Our target was a DUF86 domain-containing protein from Coriobacteriia: MRRERQVPENARAFIIQKVIRNAELINRRIEENYITKDSYARSTDYQGLLTMPMLRICELVSEYTIVFEGIDPEYPWRDVAKMRSKIAHPYGGFDFDFVWEAIQVDLPGLVAVCKRAIC

We started from this 93-residue minibinder: SIEERIERLAEREKELAIELLRLLGLPELLEYVESAGDASPHAALQIGERVFVAYVYIDDNADDLPWSDEADAIYDRLFDTLQAFFDALEAAQ

The site lay across the target's helices and neighbouring loops. It offered hydrophobic surface at Met52, Leu55, Ala88, Pro90, Tyr91 and Phe94, positive charge at Arg2, Arg5, Lys18, Arg56 and Arg84, and an acidic patch at Glu59 and Glu63. The binder met it mainly with helices 3 and 4. Every structure and binding effect here came from computation, and none was measured.

## Mutant 1: Glu90→Gln

We began in binder helix 4, where Glu90 made a salt bridge to target Arg56 and a hydrogen bond to target Asn22. Set against the starting design, the Glu90→Gln mutant was predicted to be a weaker binder, and it was dropped. No reliable bound arrangement emerged. Glutamine has nearly the shape of glutamate, so the missing negative charge was the likely cause.

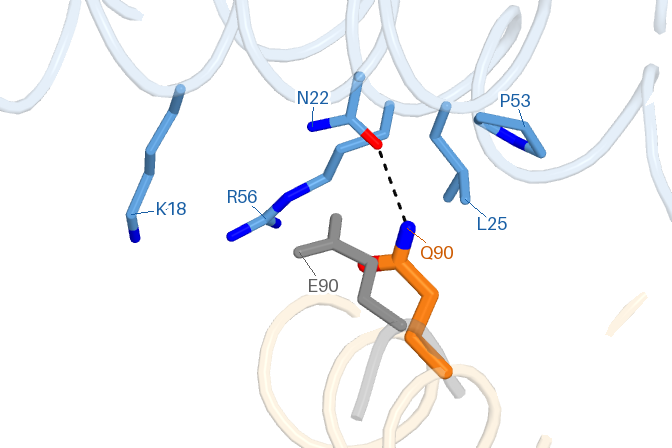
Glu90→Gln, with the old side chain gray, the new one orange, and target Lys18, Asn22, Leu25, Pro53 and Arg56 blue. Dashes in these pictures mark polar contacts in a single prediction; the text follows the consensus of the predictions, so the two can differ.

## Mutant 2: Glu49→Asp

In binder helix 3, Glu49 rested against target Phe94. The prediction for Glu49→Asp was a probable impairment, so glutamate stayed. The mutant could not be placed on the target with confidence. Because the charge was preserved, the shorter reach may have been to blame.

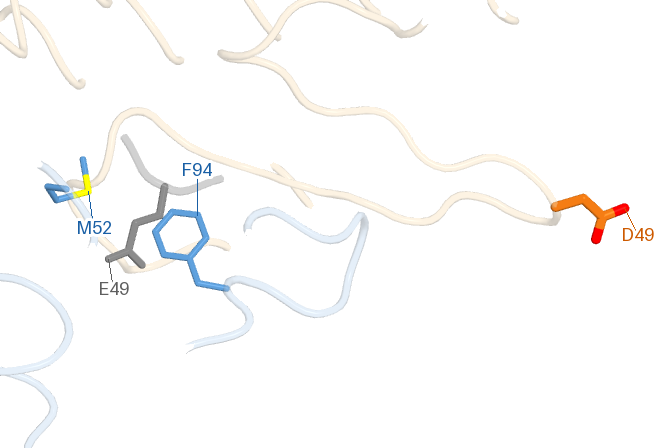
Glu49→Asp, laid onto the earlier design's pose, with target Met52 and Phe94.

## Mutant 3: Phe79→Asp

Phe79, in binder helix 4, lay against target Arg5 and Glu63. When introduced into this binder, Phe79→Asp had no clear effect on predicted binding and was not kept. The aspartate sat near the like charges of target Glu59 and Glu63. Some packing was lost elsewhere, but new polar contacts, including a salt bridge from binder Glu90 to target Arg21, perhaps compensated.

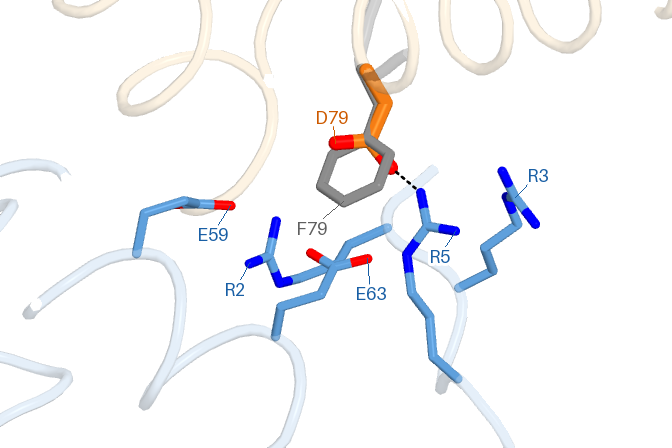
Phe79→Asp with target Arg2, Arg3, Arg5, Glu59 and Glu63.

## Mutant 4: Asp80→Pro

Next door, binder Asp80 had no lasting contact with the target. Compared with the starting design, Asp80→Pro gave a weaker predicted binder and was discarded. Its bound position was uncertain. Proline lacks a backbone amide hydrogen, so it plausibly distorted helix 4.

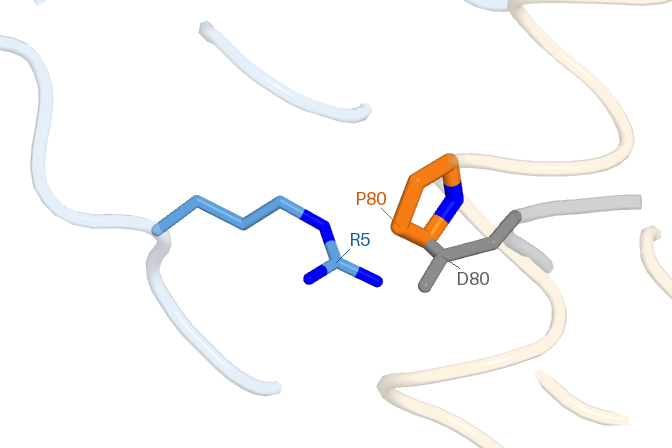
Asp80→Pro with target Arg5.

## Mutant 5: Ala43→Pro

Ala43, early in binder helix 3, also lacked a steady partner on the target. Ala43→Pro came out as a large predicted improvement, and this mutant became the working design. The proline made no steady contact either, and binder Leu45 lost its packing against target Met52, so the contacts did not explain the gain. Proline often suits a helix's first turn and may have steadied the backbone.

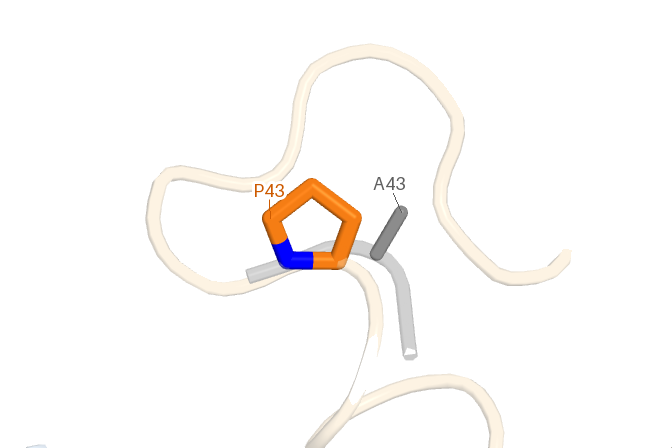
Ala43→Pro, with no target residue close enough to be drawn.

## Mutant 6: Asp72→Ala

Asp72, in binder helix 4, hydrogen-bonded to the backbone of target Met1. Introduced into the working design, Asp72→Ala impaired predicted binding and was rejected. Alanine only grazed Met1, and its methyl group cannot hydrogen-bond, which probably loosened the hold on the target's N-terminus.

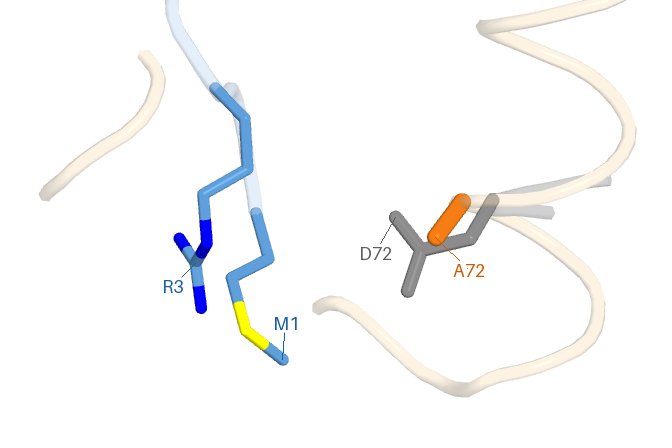
Asp72→Ala with target Met1 and Arg3.

## Mutant 7: Gln83→Tyr

Further along helix 4, binder Gln83 hydrogen-bonded to target Arg56. Set against the working design, the Gln83→Tyr mutant was a stronger predicted binder, and it was carried forward. Tyrosine both packed against target Glu59 and hydrogen-bonded to it, while binder Glu90 gained a salt bridge to target Lys18. A ring tipped with a hydroxyl seemed to suit the acidic patch, covering surface while offering a donor.

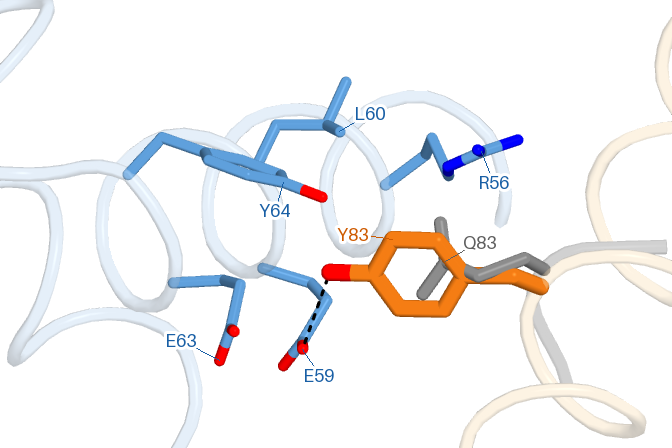
Gln83→Tyr with target Arg56, Glu59, Leu60, Glu63 and Tyr64.

## Mutant 8: Phe79→Asp

Phe79→Asp came up again, with binder Phe79 still against target Arg5 and Glu63. The prediction was a large impairment, and phenylalanine stayed. Aspartate formed a salt bridge to Arg5 but again sat close to target Glu59 and Glu63. With Pro43 and Tyr83 in place, the binder may have been less free to adjust to the repulsion and the missing ring.

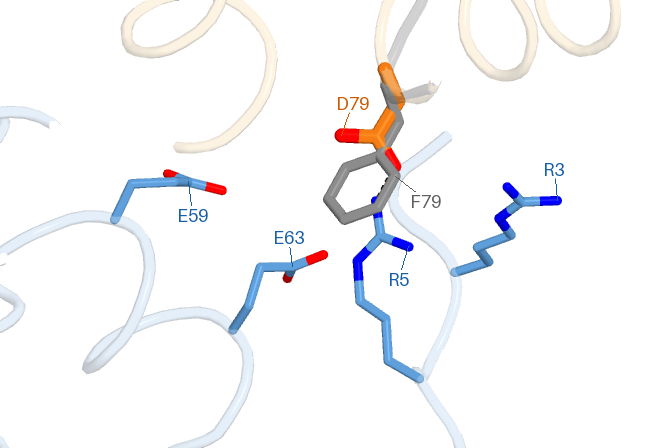
Phe79→Asp with target Arg3, Arg5, Glu59 and Glu63.

## Mutant 9: Asp59→Leu

Asp59, in binder helix 3, formed salt bridges with target Arg2 and Arg84. In this binder, Asp59→Leu left predicted binding about the same and was not adopted. Leucine merely brushed target Glu63 and Arg84, and binder Asp60 lost its own bridge to Arg84. New packing, of binder Val56 on target Ala88 and binder Phe86 on target Leu55, may have offset those losses.

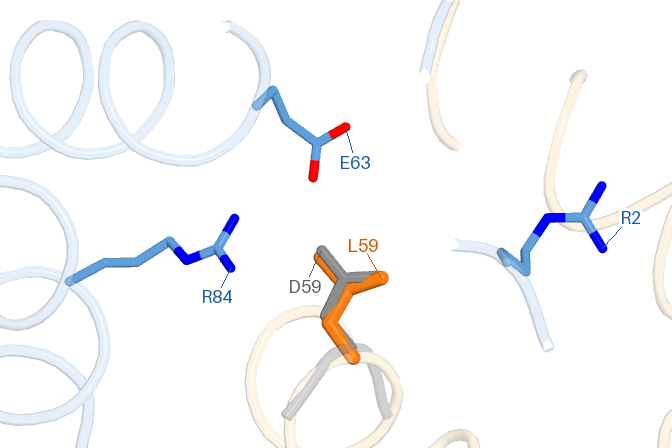
Asp59→Leu with target Arg2, Glu63 and Arg84.

## Mutant 10: Val53→Ser

Val53, in binder helix 3, nestled against target Ala88, Pro90 and Phe94. The Val53→Ser mutant was predicted to bind more strongly than the working design and replaced it. Serine touched that region only lightly, but binder Tyr32 now packed against target Tyr91, and binder Asp76 formed a salt bridge with target Arg5. A smaller side chain possibly let the surrounding surfaces settle together.

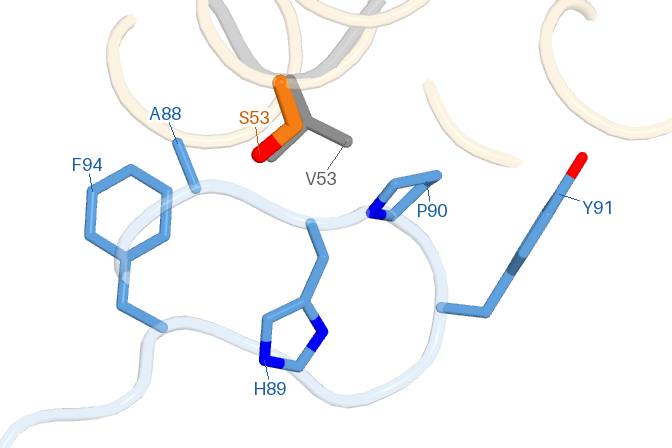
Val53→Ser with target Ala88, His89, Pro90, Tyr91 and Phe94.

## Mutant 11: Asp59→Leu

Asp59→Leu returned with Ser53 in place. Binder Asp59 still bridged target Arg2 and Arg84, and it lay near the like charge of target Glu63. The prediction was a probable wash, so aspartate remained. Leucine made only glancing contacts, and binder Asp60 traded its bridge to Arg84 for a hydrogen bond to target Ser85. Relief from repulsion may have balanced the lost attraction.

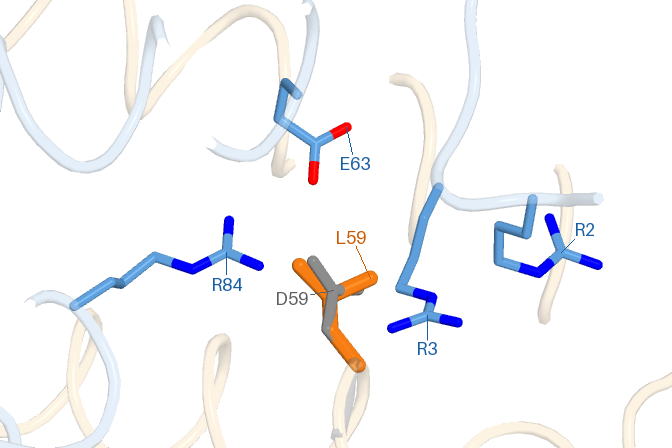
Asp59→Leu with target Arg2, Arg3, Glu63 and Arg84.

## Mutant 12: Leu21→Ala/Tyr32→Phe/Asp59→Leu

On the binder, Leu21 in helix 1 had no steady target contact, Tyr32 in helix 2 leaned on target Tyr91, and Asp59 paired with target Arg2 and Arg84. Introduced together, Leu21→Ala/Tyr32→Phe/Asp59→Leu greatly impaired predicted binding and was dropped.

Ala21 stayed out of contact, Phe32 packed against target Pro90 and Tyr91, and Leu59 hardly reached the arginines. Binder Glu28 also let go of target Tyr91, and binder Asp60 lost its bridge to target Arg84. Asp59→Leu alone had been neutral, which pointed to the other changes or to the combination.

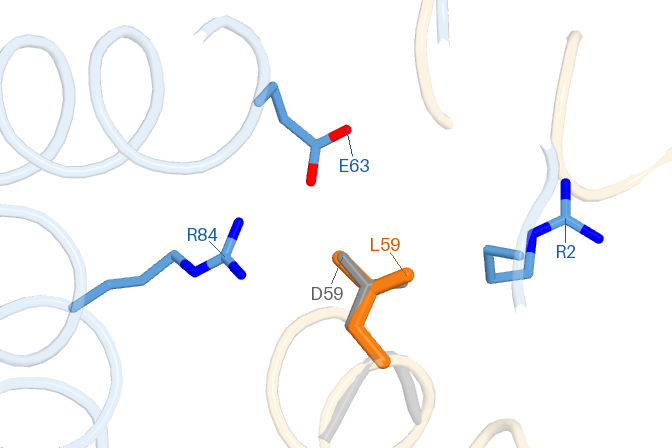
Asp59→Leu with target Arg2, Glu63 and Arg84.

## Mutant 13: Phe52→Lys/Asp60→Glu/Asp87→Asn

In binder helix 3, Phe52 sat among target Leu55, Glu59, Arg84 and Ala88, and Asp60 paired with Arg84. In helix 4, Asp87 bridged target Lys18 and Arg56. Against the working design, Phe52→Lys/Asp60→Glu/Asp87→Asn gave a far weaker predicted binder and was rejected. There was no trustworthy complex to inspect. Putting a charge on partly hydrophobic surface or removing salt bridges could have hurt, but the effects could not be separated.

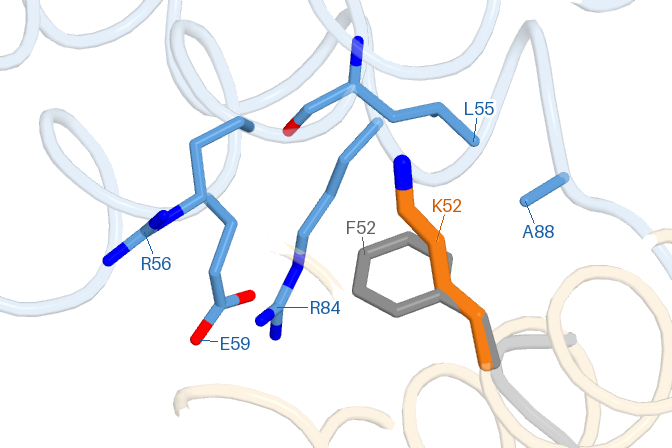
Phe52→Lys, laid onto the earlier design's pose, with target Leu55, Arg56, Glu59, Arg84 and Ala88.

## Mutant 14: Phe52→Met

Binder Phe52, with those same neighbours, was then changed alone. Phe52→Met was computed to be a probable wash and was not kept. Methionine retained the packing against target Leu55 and Glu59, though not against Arg84 and Ala88, and binder Ser53 gained a hydrogen bond to the backbone of target His89. A flexible hydrophobic side chain apparently could stand in for the ring.

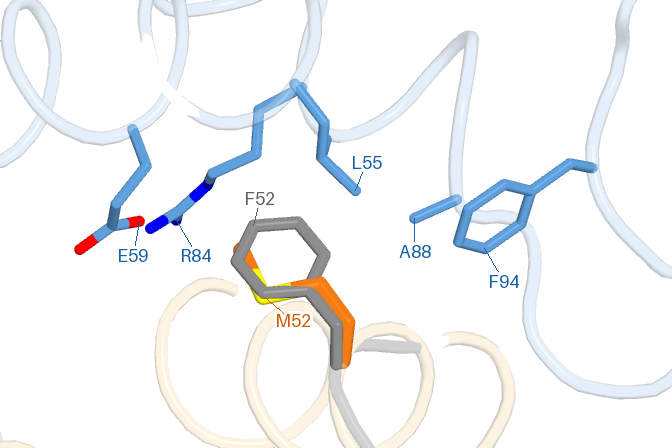
Phe52→Met with target Leu55, Glu59, Arg84, Ala88 and Phe94.

## Mutant 15: Glu13→Gly/Leu21→Ala/Gly48→Phe

Binder Glu13 and Leu21, in helix 1, and Gly48, in helix 3, all lacked steady target contacts. When introduced, Glu13→Gly/Leu21→Ala/Gly48→Phe improved predicted binding, and all three changes entered the working design.

Only Phe48 reached the target, packing against its Met52. Binder Tyr32 and Ser53 also settled onto target Pro90, and binder Glu49 hydrogen-bonded to the backbone of target Phe94, though some other contacts were lost. Covering the methionine with a ring was a plausible source of the gain, but no mutant isolated it.

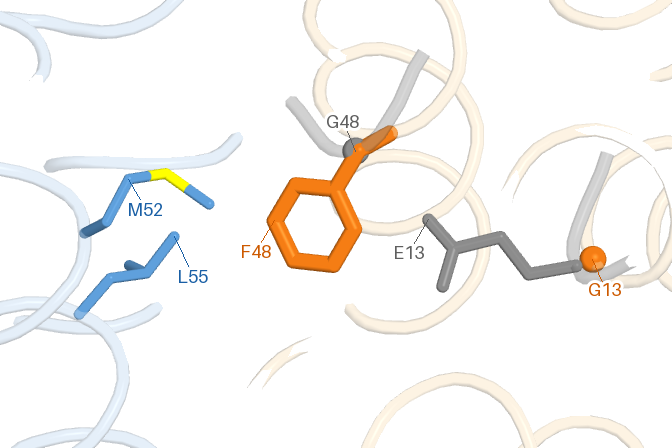
Gly48→Phe and Glu13→Gly with target Met52 and Leu55.

## Mutant 16: Trp67→Ala

Trp67, in the binder loop between helices 3 and 4, rested on target Met1. The Trp67→Ala mutant was predicted to bind about as well as the working design, which stayed unchanged. Alanine made no lasting contact, suggesting that the tryptophan's packing had contributed little.

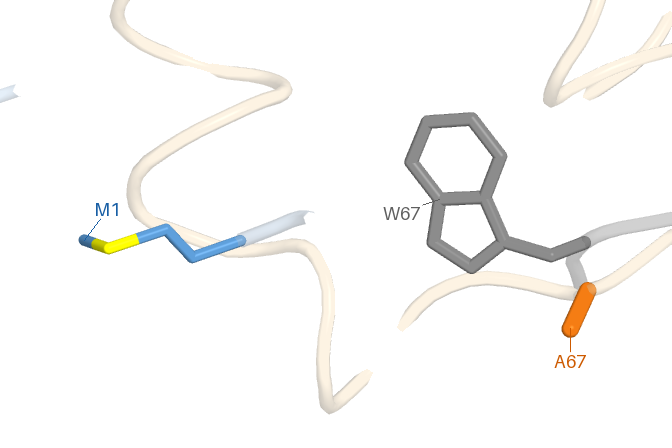
Trp67→Ala with target Met1.

## Mutant 17: Tyr55→His

Tyr55, in binder helix 3, packed against target Glu59 and hydrogen-bonded to it. For Tyr55→His the prediction was a large impairment, so tyrosine stayed. Histidine kept the hydrogen bond but not the packing. Despite new contacts elsewhere, binder Tyr83 lost its hydrogen bond to Glu59, and binder Glu90 its bridge to target Lys18. The larger ring probably helped to organize this region.

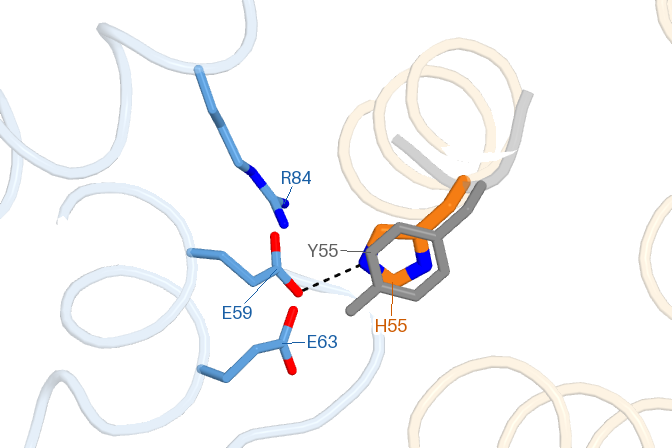
Tyr55→His with target Glu59, Glu63 and Arg84.

## What the predictions favored

The best design overall was mutant 15, predicted to bind far better than the start. It carried Glu13→Gly/Leu21→Ala/Ala43→Pro/Gly48→Phe/Val53→Ser/Gln83→Tyr.

Its sequence was: SIEERIERLAERGKELAIELARLLGLPELLEYVESAGDASPHPALQIFERVFSAYVYIDDNADDLPWSDEADAIYDRLFDTLYAFFDALEAAQ

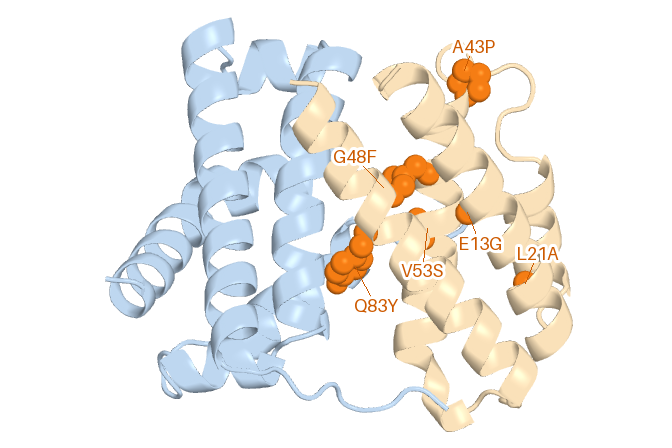
The whole final complex, with the target pale blue, the binder pale orange, and side chains that differ from the start as orange spheres.

So what did this target want? The predictions favored tyrosines at binder positions 55 and 83, each packing against target Glu59 and hydrogen-bonding to it. They favored glutamate at 90, facing target Lys18 and Arg56 alongside binder Asp87, as well as glutamate at 49 to reach target Phe94 and aspartate at 72 for the backbone of target Met1. Binder position 52 accepted phenylalanine or methionine, and 79 was best left as phenylalanine. Proline at 43 and a small serine at 53 seemed to help indirectly, while phenylalanine at 48 was supported only as part of a group. Binder positions 59 and 67 tolerated the single changes tried.

The predictions argued against proline within helix 4, against neutralizing binder Glu90 or shortening binder Glu49, and against a smaller ring at 55. They also cautioned against an acid at binder position 79, beside target Glu59 and Glu63, which the starting design tolerated but an improved one did not.